# Side-chain replacements in a minibinder against an HNH nuclease domain-containing protein

A phenylalanine, set in a short helical stretch just after a proline, marked the site studied on this HNH nuclease domain-containing protein. Around it lay aliphatic side chains, a histidine and several basic residues. The binding effects described here were predicted from computed structures, and neither outcomes nor structures were measured experimentally.

Target sequence, possibly one domain of the protein: MQKGQRLWSREELILAINLYCKLPFGKIHTRNQDVINLAKLINRTPGSVAYKLVNFASLDPSLQARGIKGAYNTSKLDRAVWEDFYQNWEEAAYQSEILLDKYRNGLSIQNQENTASLKEGKDQSILSKTRINQHFFRNTILASYNNTCCITGIQEKELLIAGHILPWSQSKENRLNPRNGLLINNLHDKAFENGLFTITPDYRIVVSNRLRLSKSSAIKSFFLTYHDKQIILPSKFLPDPEFLKYHNKERFRE

Starting minibinder, 84 residues: MTKEEKDKKFYKEILEKILKLIKKSDKPNQESIKKIESILKNNNLDKQTLRELLIYMYVSEYGKMKDMKEYDKLKDELYDKILK

Predicted structure:
């Protein structure tokens, strides 16, 4: 260790990854308020935080698949903490949110927890964890897709959900995995869940024969217009081709 | 001039300014130069092409320019425009 340099702690890296997940594409710079806020929380410069977030971007498999060569300054700890998220998104996302709240509020979170009833804490903790994790997933997917429906381009967030490629019941480990998410409007999410269209591993929309043979002008307008078109890709956490293959094979109804 | 034509003119102007900043760096990234020059030459100024360019430059150009403040400003202007 060089004298005067402060290594990034595991907690600081967890907070940085938390911000990376929630930060819209192109907002990683020293003037971004969320970058500035994190820098204050961990007593670092905004430049130091922005640089660390760029290092995490270089570890993102979906950016690597786009031929992006990363900075060579990632540490072993950077990679280990990044990989911990990929091993268990549900636990890592939850703990990162608890840690963030701890840093923002200092001792006040601890005091609030000390007043909670212990005999009801398990049920309320489970519901709180579920709500926190769903909020994290939605914020991550919103940021990854720049608030844009991957099918239609609708940007009104009230019309958009963070949908799942692998159904919630199918894969517990991938429920919060951002590569299992799509930002998608409610109509197309319902259609996707029911196999009325699918997305290929190379991100093209394939509409079922049932819908393609429909004489309805609404079906033509809402679905057939998008047949064979590439989805609007997210800037981070591209859908995992293996999850798309599952949907193609097991959910899509030709 | 249509809105689409005005937008593409704006994208072109921003890309030309970014290209100048990359070329002024101590070790210009030739792949970034090639990508931007190809977009400009072929007039491929659609939003999806520009999003992919910004994803690439997000990682590849950070910290490599003498004037990162001007670069960040131009990048933000382009980013905001293609998201609207």

The binder presented its third and fourth helices and the loop between them. From helix 3, Glu52 paired with target Arg66, while Ile55, Tyr58 and Val59 covered a nonpolar patch comprising target Phe25, Ile28 and Ile68. Binder Tyr62, in the loop, rested on the target helix bearing Ala50, Tyr51 and Val54. Helix 4 ran past target Gly26, Lys27, His29 and Arg31 toward Asn146. Each round modified the best design so far, termed the incumbent, and was judged against it.

## 1. D76P

D76P was a predicted loss. In helix 4, Asp76 had hydrogen-bonded to target His29 and formed a salt bridge with Arg31. Proline can do neither and tends to disrupt helices, which may explain why the variant could not be placed reliably.

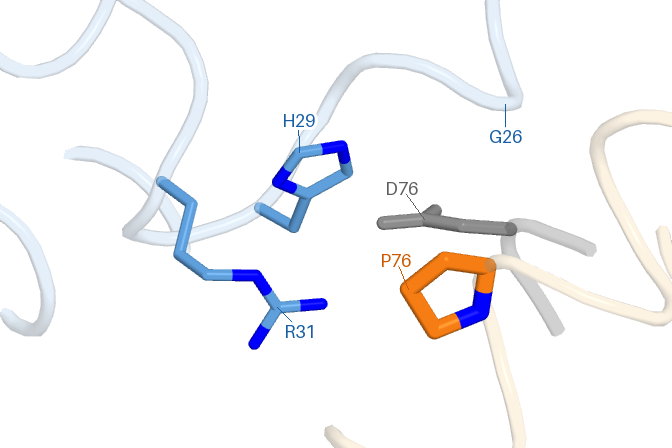
D76P beside target Gly26, His29 and Arg31, with the old side chain gray, the new one orange and target residues blue. Throughout, dashed lines are the polar contacts of just the one model drawn; only those that persist from model to model count as bonds in the text.

## 2. D76G

The D76G variant underperformed in silico, with an uncertain binding mode. Glycine avoids proline's kink, but removes the carboxylate facing target His29 and Arg31 and loosens helices. Either effect could have contributed.

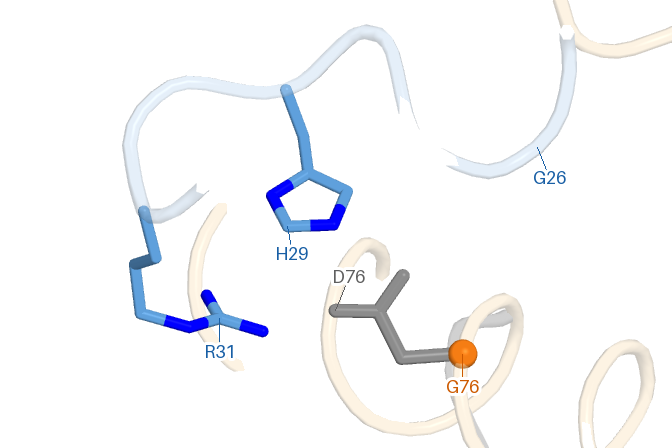
D76G near target Gly26, His29 and Arg31.

## 3. Y58R

Y58R gave a poorer predicted binder, without a dependable model of the complex. The helix 3 tyrosine had lain against target Phe25 and Ile28. A charged guanidinium group was probably ill suited to these hydrocarbon surfaces, particularly with target Lys27 nearby.

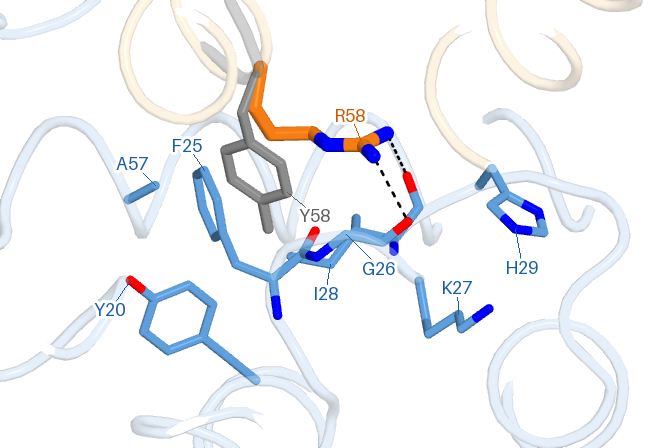
Y58R among target Phe25, Gly26, Lys27 and Ile28.

## 4. R51P

R51P was expected to hurt binding. Arg51 had only grazed target Ile232, so little direct contact was at stake. The variant's doubtful placement more plausibly reflected proline distorting helix 3, immediately before the binder's Glu52.

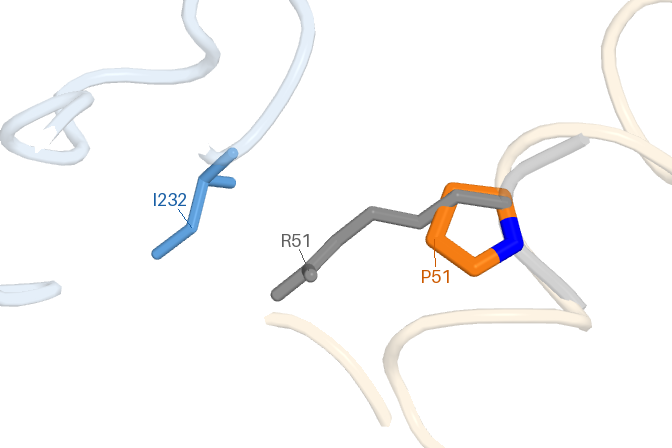
R51P and target Ile232, with the variant laid onto the earlier design's pose.

## 5. E52A

A predicted loss followed E52A, and the complex became uncertain. Glu52 had both leaned against target Arg66 and formed a salt bridge with it. Since alanine suits helices well, the missing side-chain interaction was the likelier cause.

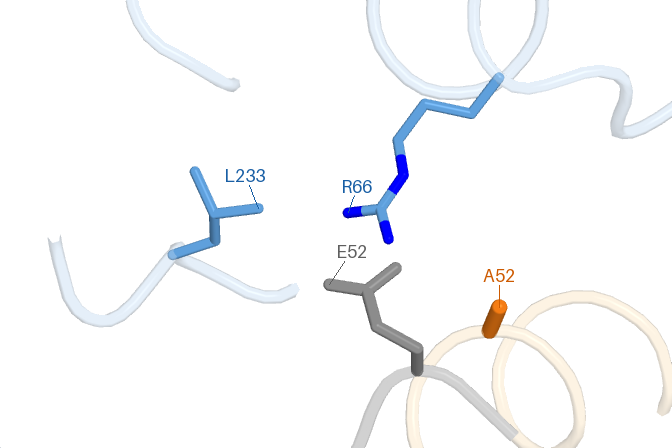
E52A next to target Arg66 and Leu233.

## 6. Y58F

Y58F left predicted binding essentially unchanged and was not retained. Phenylalanine preserved the contacts with target Phe25 and Ile28 and also reached Val54. The tyrosine hydroxyl thus appeared dispensable, consistent with a mainly nonpolar role for this position.

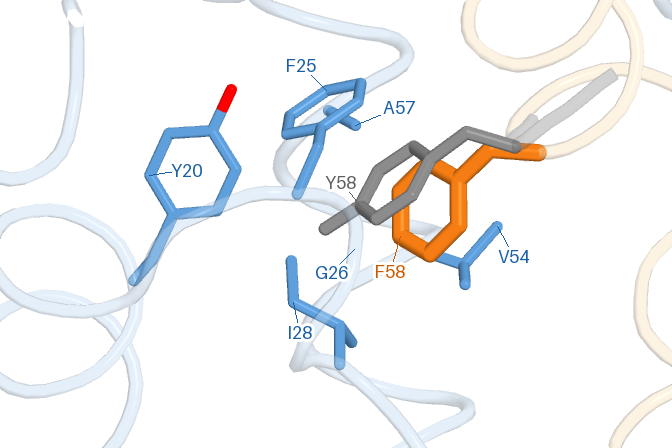
Y58F with target Phe25, Ile28 and Val54.

## 7. K75E

K75E underperformed in silico. Lys75, in helix 4, had made only marginal contact with target Gly26, and the variant had no trustworthy orientation. Those contacts did not explain the result, although another acid beside binder Asp76 might have upset local electrostatics.

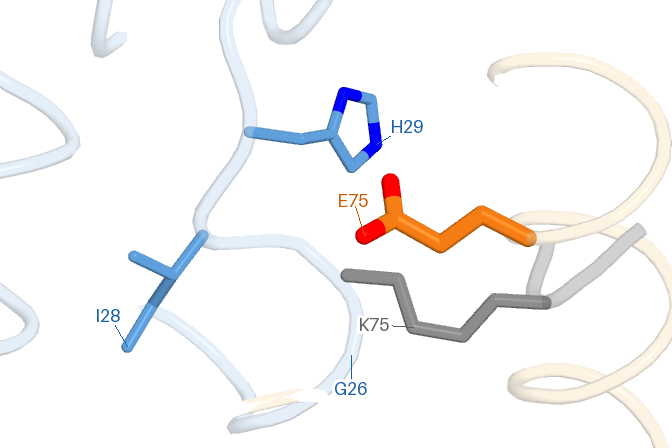
K75E near target Gly26, Ile28 and His29.

## 8. I55W

With I55W, the design became a poorer predicted binder. Ile55 had nestled among target Phe25, Arg66 and Ser235. The much larger indole may have overfilled this space and displaced helix 3, though the modelled complex was too uncertain to establish a clash.

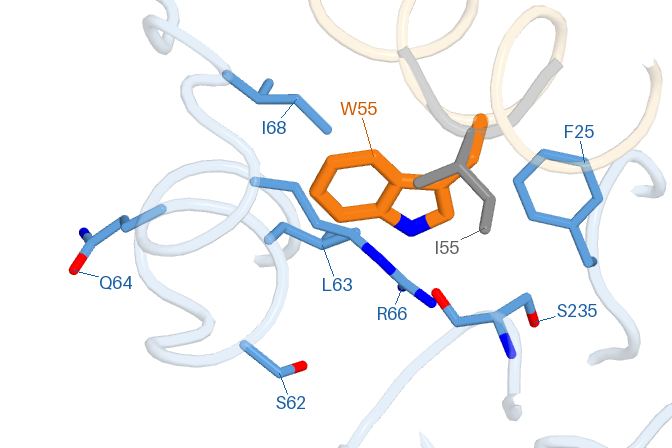
I55W laid onto the earlier design's pose, among target Phe25, Leu63, Arg66, Ile68 and Ser235.

## 9. Y62M

Y62M was expected neither to help nor to hurt, and the incumbent stayed. Methionine touched target Ala50, Tyr51 and Val54, just as the loop tyrosine had. A flexible nonpolar chain apparently served as well as an aromatic ring.

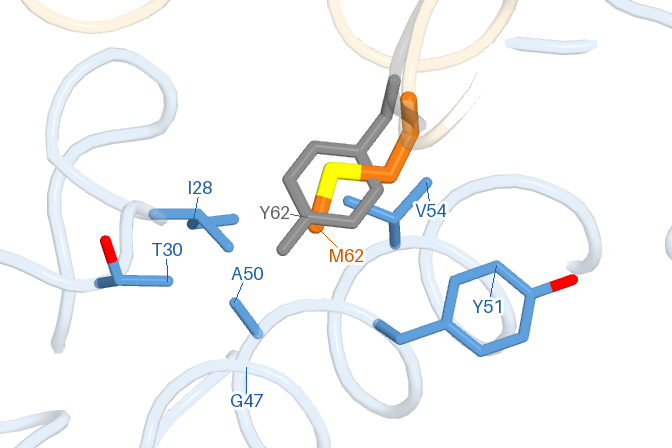
Y62M against target Ala50, Tyr51 and Val54.

## 10. E52L+Y56N+K73R

The combination E52L+Y56N+K73R was a predicted loss, with no convincing arrangement on the target. Leucine removed the acid paired with target Arg66, whereas binder Tyr56 and Lys73 had merely brushed target Ile68 and Arg31, respectively. Losing the salt bridge would fit round 5, but the replacements' effects could not be separated.

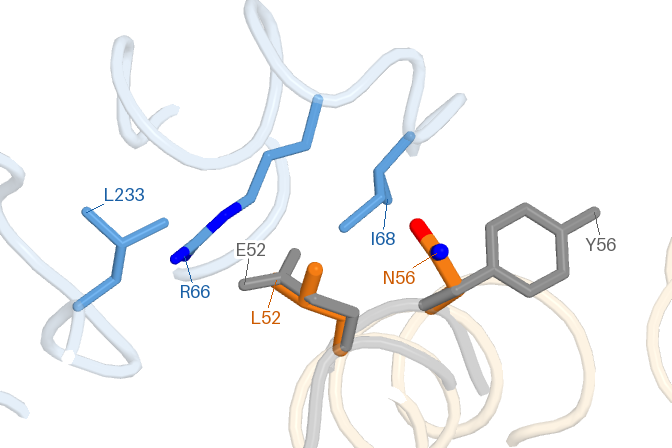
E52L and Y56N laid onto the earlier design's pose, near target Arg66, Ile68 and Leu233.

## 11. Y79W

Y79W outperformed the starting design in silico and became the incumbent. Like the tyrosine before it, this helix 4 tryptophan lay over target Gly26. Glycine leaves the backbone accessible, and a broader ring may have covered it more effectively. Elsewhere, binder Tyr56 settled against target Ile68, suggesting a small adjustment across the interface.

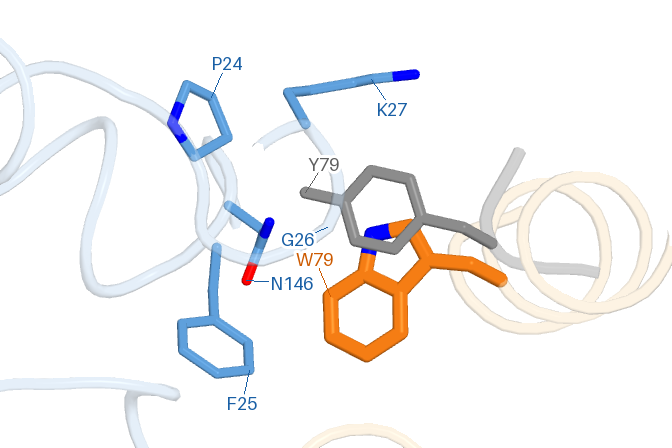
Y79W beside target Phe25, Gly26, Lys27 and Asn146.

## 12. Y62L

Introduced into the Trp79 incumbent, Y62L was expected to hurt. Tyrosine had covered target Ala50, Tyr51 and Val54, while the leucine variant could not be positioned with confidence. Methionine's earlier tolerance argued against a need for a ring, and the contacts offered no clear explanation.

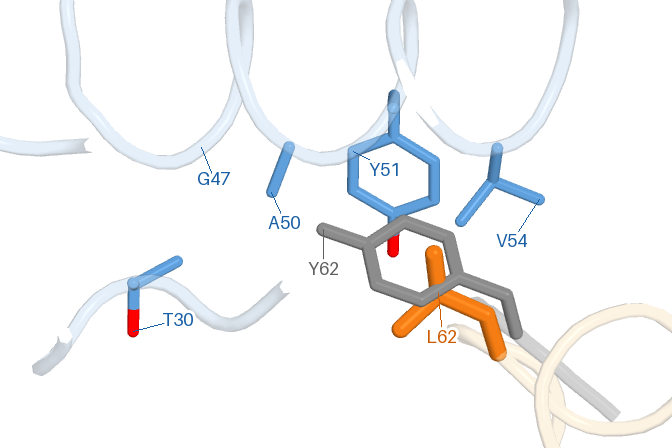
Y62L near target Gly47, Ala50, Tyr51 and Val54.

## 13. Y58K+Y62F+W79Y

Together, Y58K+Y62F+W79Y produced a poorer predicted binder with an unresolved binding mode. Lysine brought charge to a position now touching target Phe25 and Gly26, phenylalanine removed the hydroxyl from the ring against target Ala50, Tyr51 and Val54, and W79Y reversed round 11. Earlier rounds cast suspicion on the charge and the reversion, without establishing either as the cause.

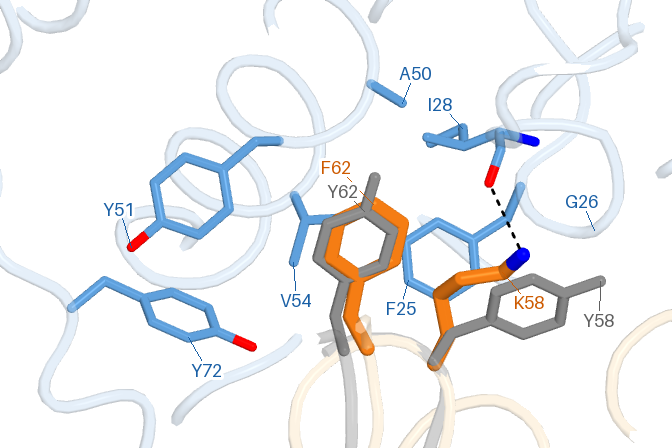
Y58K and Y62F with target Phe25, Gly26, Ala50, Tyr51 and Val54.

## 14. Y56R+Y58V+L83F

Y56R+Y58V+L83F delivered a large predicted gain, and all three replacements were carried forward. In helix 3, Tyr56 had rested on target Gly67 and Ile68; arginine instead hydrogen-bonded to the backbone of Arg66, where a carbonyl can accept its hydrogens. Val58 maintained contact with target Phe25 and Gly26 using a much smaller nonpolar group. In helix 4, Phe83 preserved leucine's contact with target Asn146 and its backbone hydrogen bond to Gln155.

Elsewhere, binder Tyr62 gained hydrogen bonds to the backbone of target Gly47 and Tyr51. Binder Lys69 came against target Arg31, while Asp76 lost its salt bridge to that arginine. The binder seemed to have reseated itself, and no single replacement could be credited.

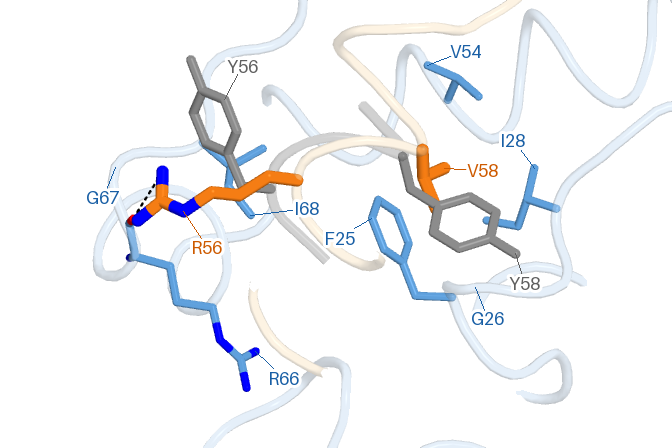
Y58V and Y56R with target Phe25, Gly26, Arg66, Gly67 and Ile68.

## 15. K69E

K69E made no appreciable difference in silico and was not kept. Glutamate, in helix 4, touched target Arg31 as lysine had, but formed no salt bridge despite its complementary charge. A new backbone hydrogen bond from binder Phe83 to target Thr148 brought no evident net benefit.

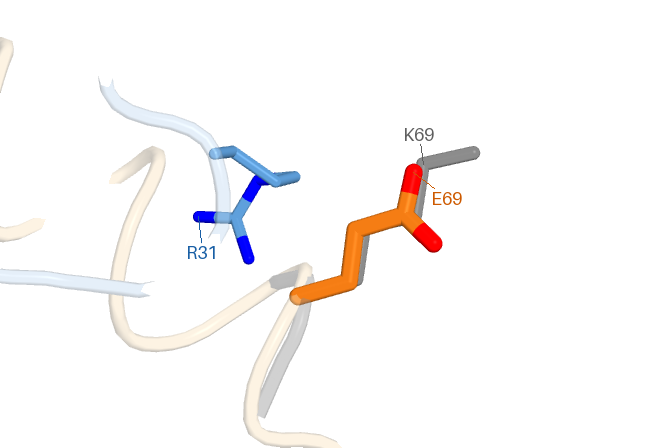
K69E beside target Arg31.

## 16. D76T

D76T underperformed the incumbent in silico. Aspartate had still hydrogen-bonded to target His29, whereas threonine only skimmed His29 and Gly26. Binder Trp79 gained contact with target Phe25, but the Arg56 and Tyr62 hydrogen bonds to the backbone of target Arg66 and Gly47, respectively, disappeared, as did Val58's contact with target Gly26. With rounds 1 and 2, this suggested that the histidine interaction helped align the wider interface.

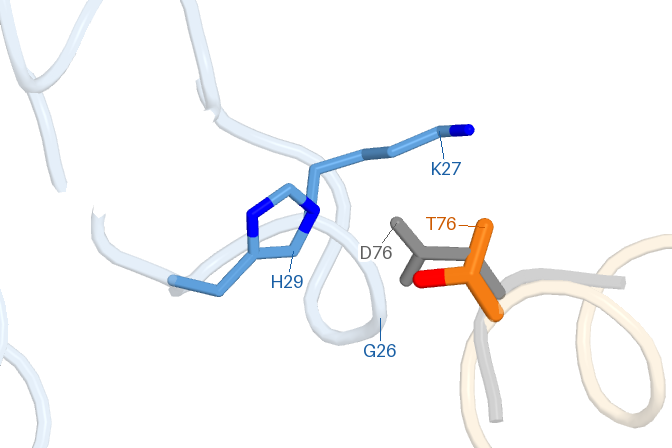
D76T near target Gly26, Lys27 and His29.

## 17. Y62L

Applied to the round 14 incumbent, Y62L yielded a better predicted binder and was retained. Leucine kept contact with target Ala50, Tyr51 and Val54 and hydrogen-bonded to Tyr51 through its own backbone. It gave up tyrosine's bonds to the target backbone and its contact with target Tyr72.

The contacts alone did not explain the improvement. The same replacement had been a predicted loss in round 12, so its value apparently depended on Y56R+Y58V+L83F, which may have repositioned the loop to suit a compact side chain.

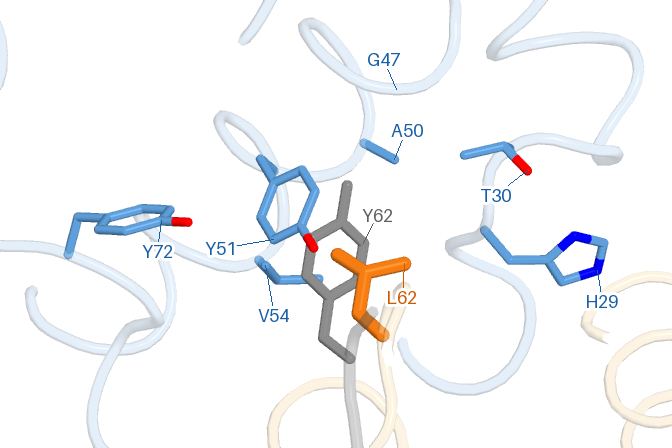
Y62L with target Gly47, Ala50, Tyr51, Val54 and Tyr72.

## The resulting design and the target's preferences

The best design combined Y56R+Y58V+Y62L+Y79W+L83F. It was a far better predicted binder than the start, with a confidently modelled interface.

Final sequence: MTKEEKDKKFYKEILEKILKLIKKSDKPNQESIKKIESILKNNNLDKQTLRELLIRMVVSELGKMKDMKEYDKLKDELWDKIFK

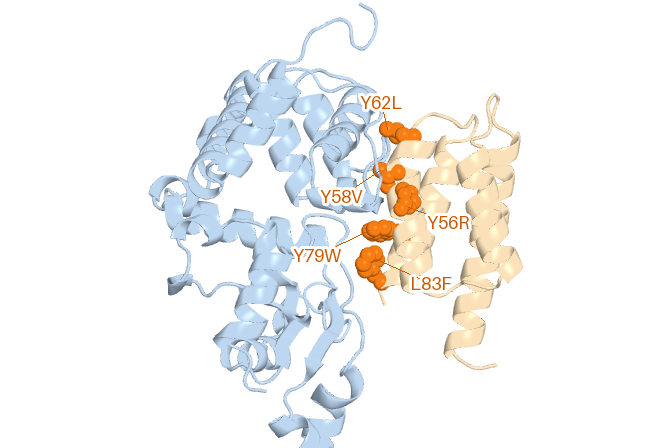
The final complex, with the target pale blue, the binder pale orange and side chains that differ from the start shown as orange spheres.

The predictions favored a nonpolar center, with binder Ile55, Val58 and Val59 around target Phe25 and a hydrophobic residue at position 62 against target Ala50, Tyr51 and Val54. Leucine was preferred there only after the round 14 replacements. Tryptophan was favored at position 79, finally lying against target Gly26, Lys27 and Ser235 and hydrogen-bonding to Asn146. Phe83, against target Asn146 and Ile232, was supported only as part of a combination, as were Val58 and Arg56.

Around this center, the models favored keeping Glu52 opposite target Arg66 and Asp76 opposite target His29. The final complex also had binder Arg56 and Lys75 bonded to the backbone of target Arg66 and Gly26, respectively, and untested salt bridges from binder Asp72 and Asp80 to target Arg31 and Lys27. The predictions argued against proline in either contacting helix, tryptophan at position 55, positive charge at 58, glutamate at 75, and removal of the acids at 52 or 76.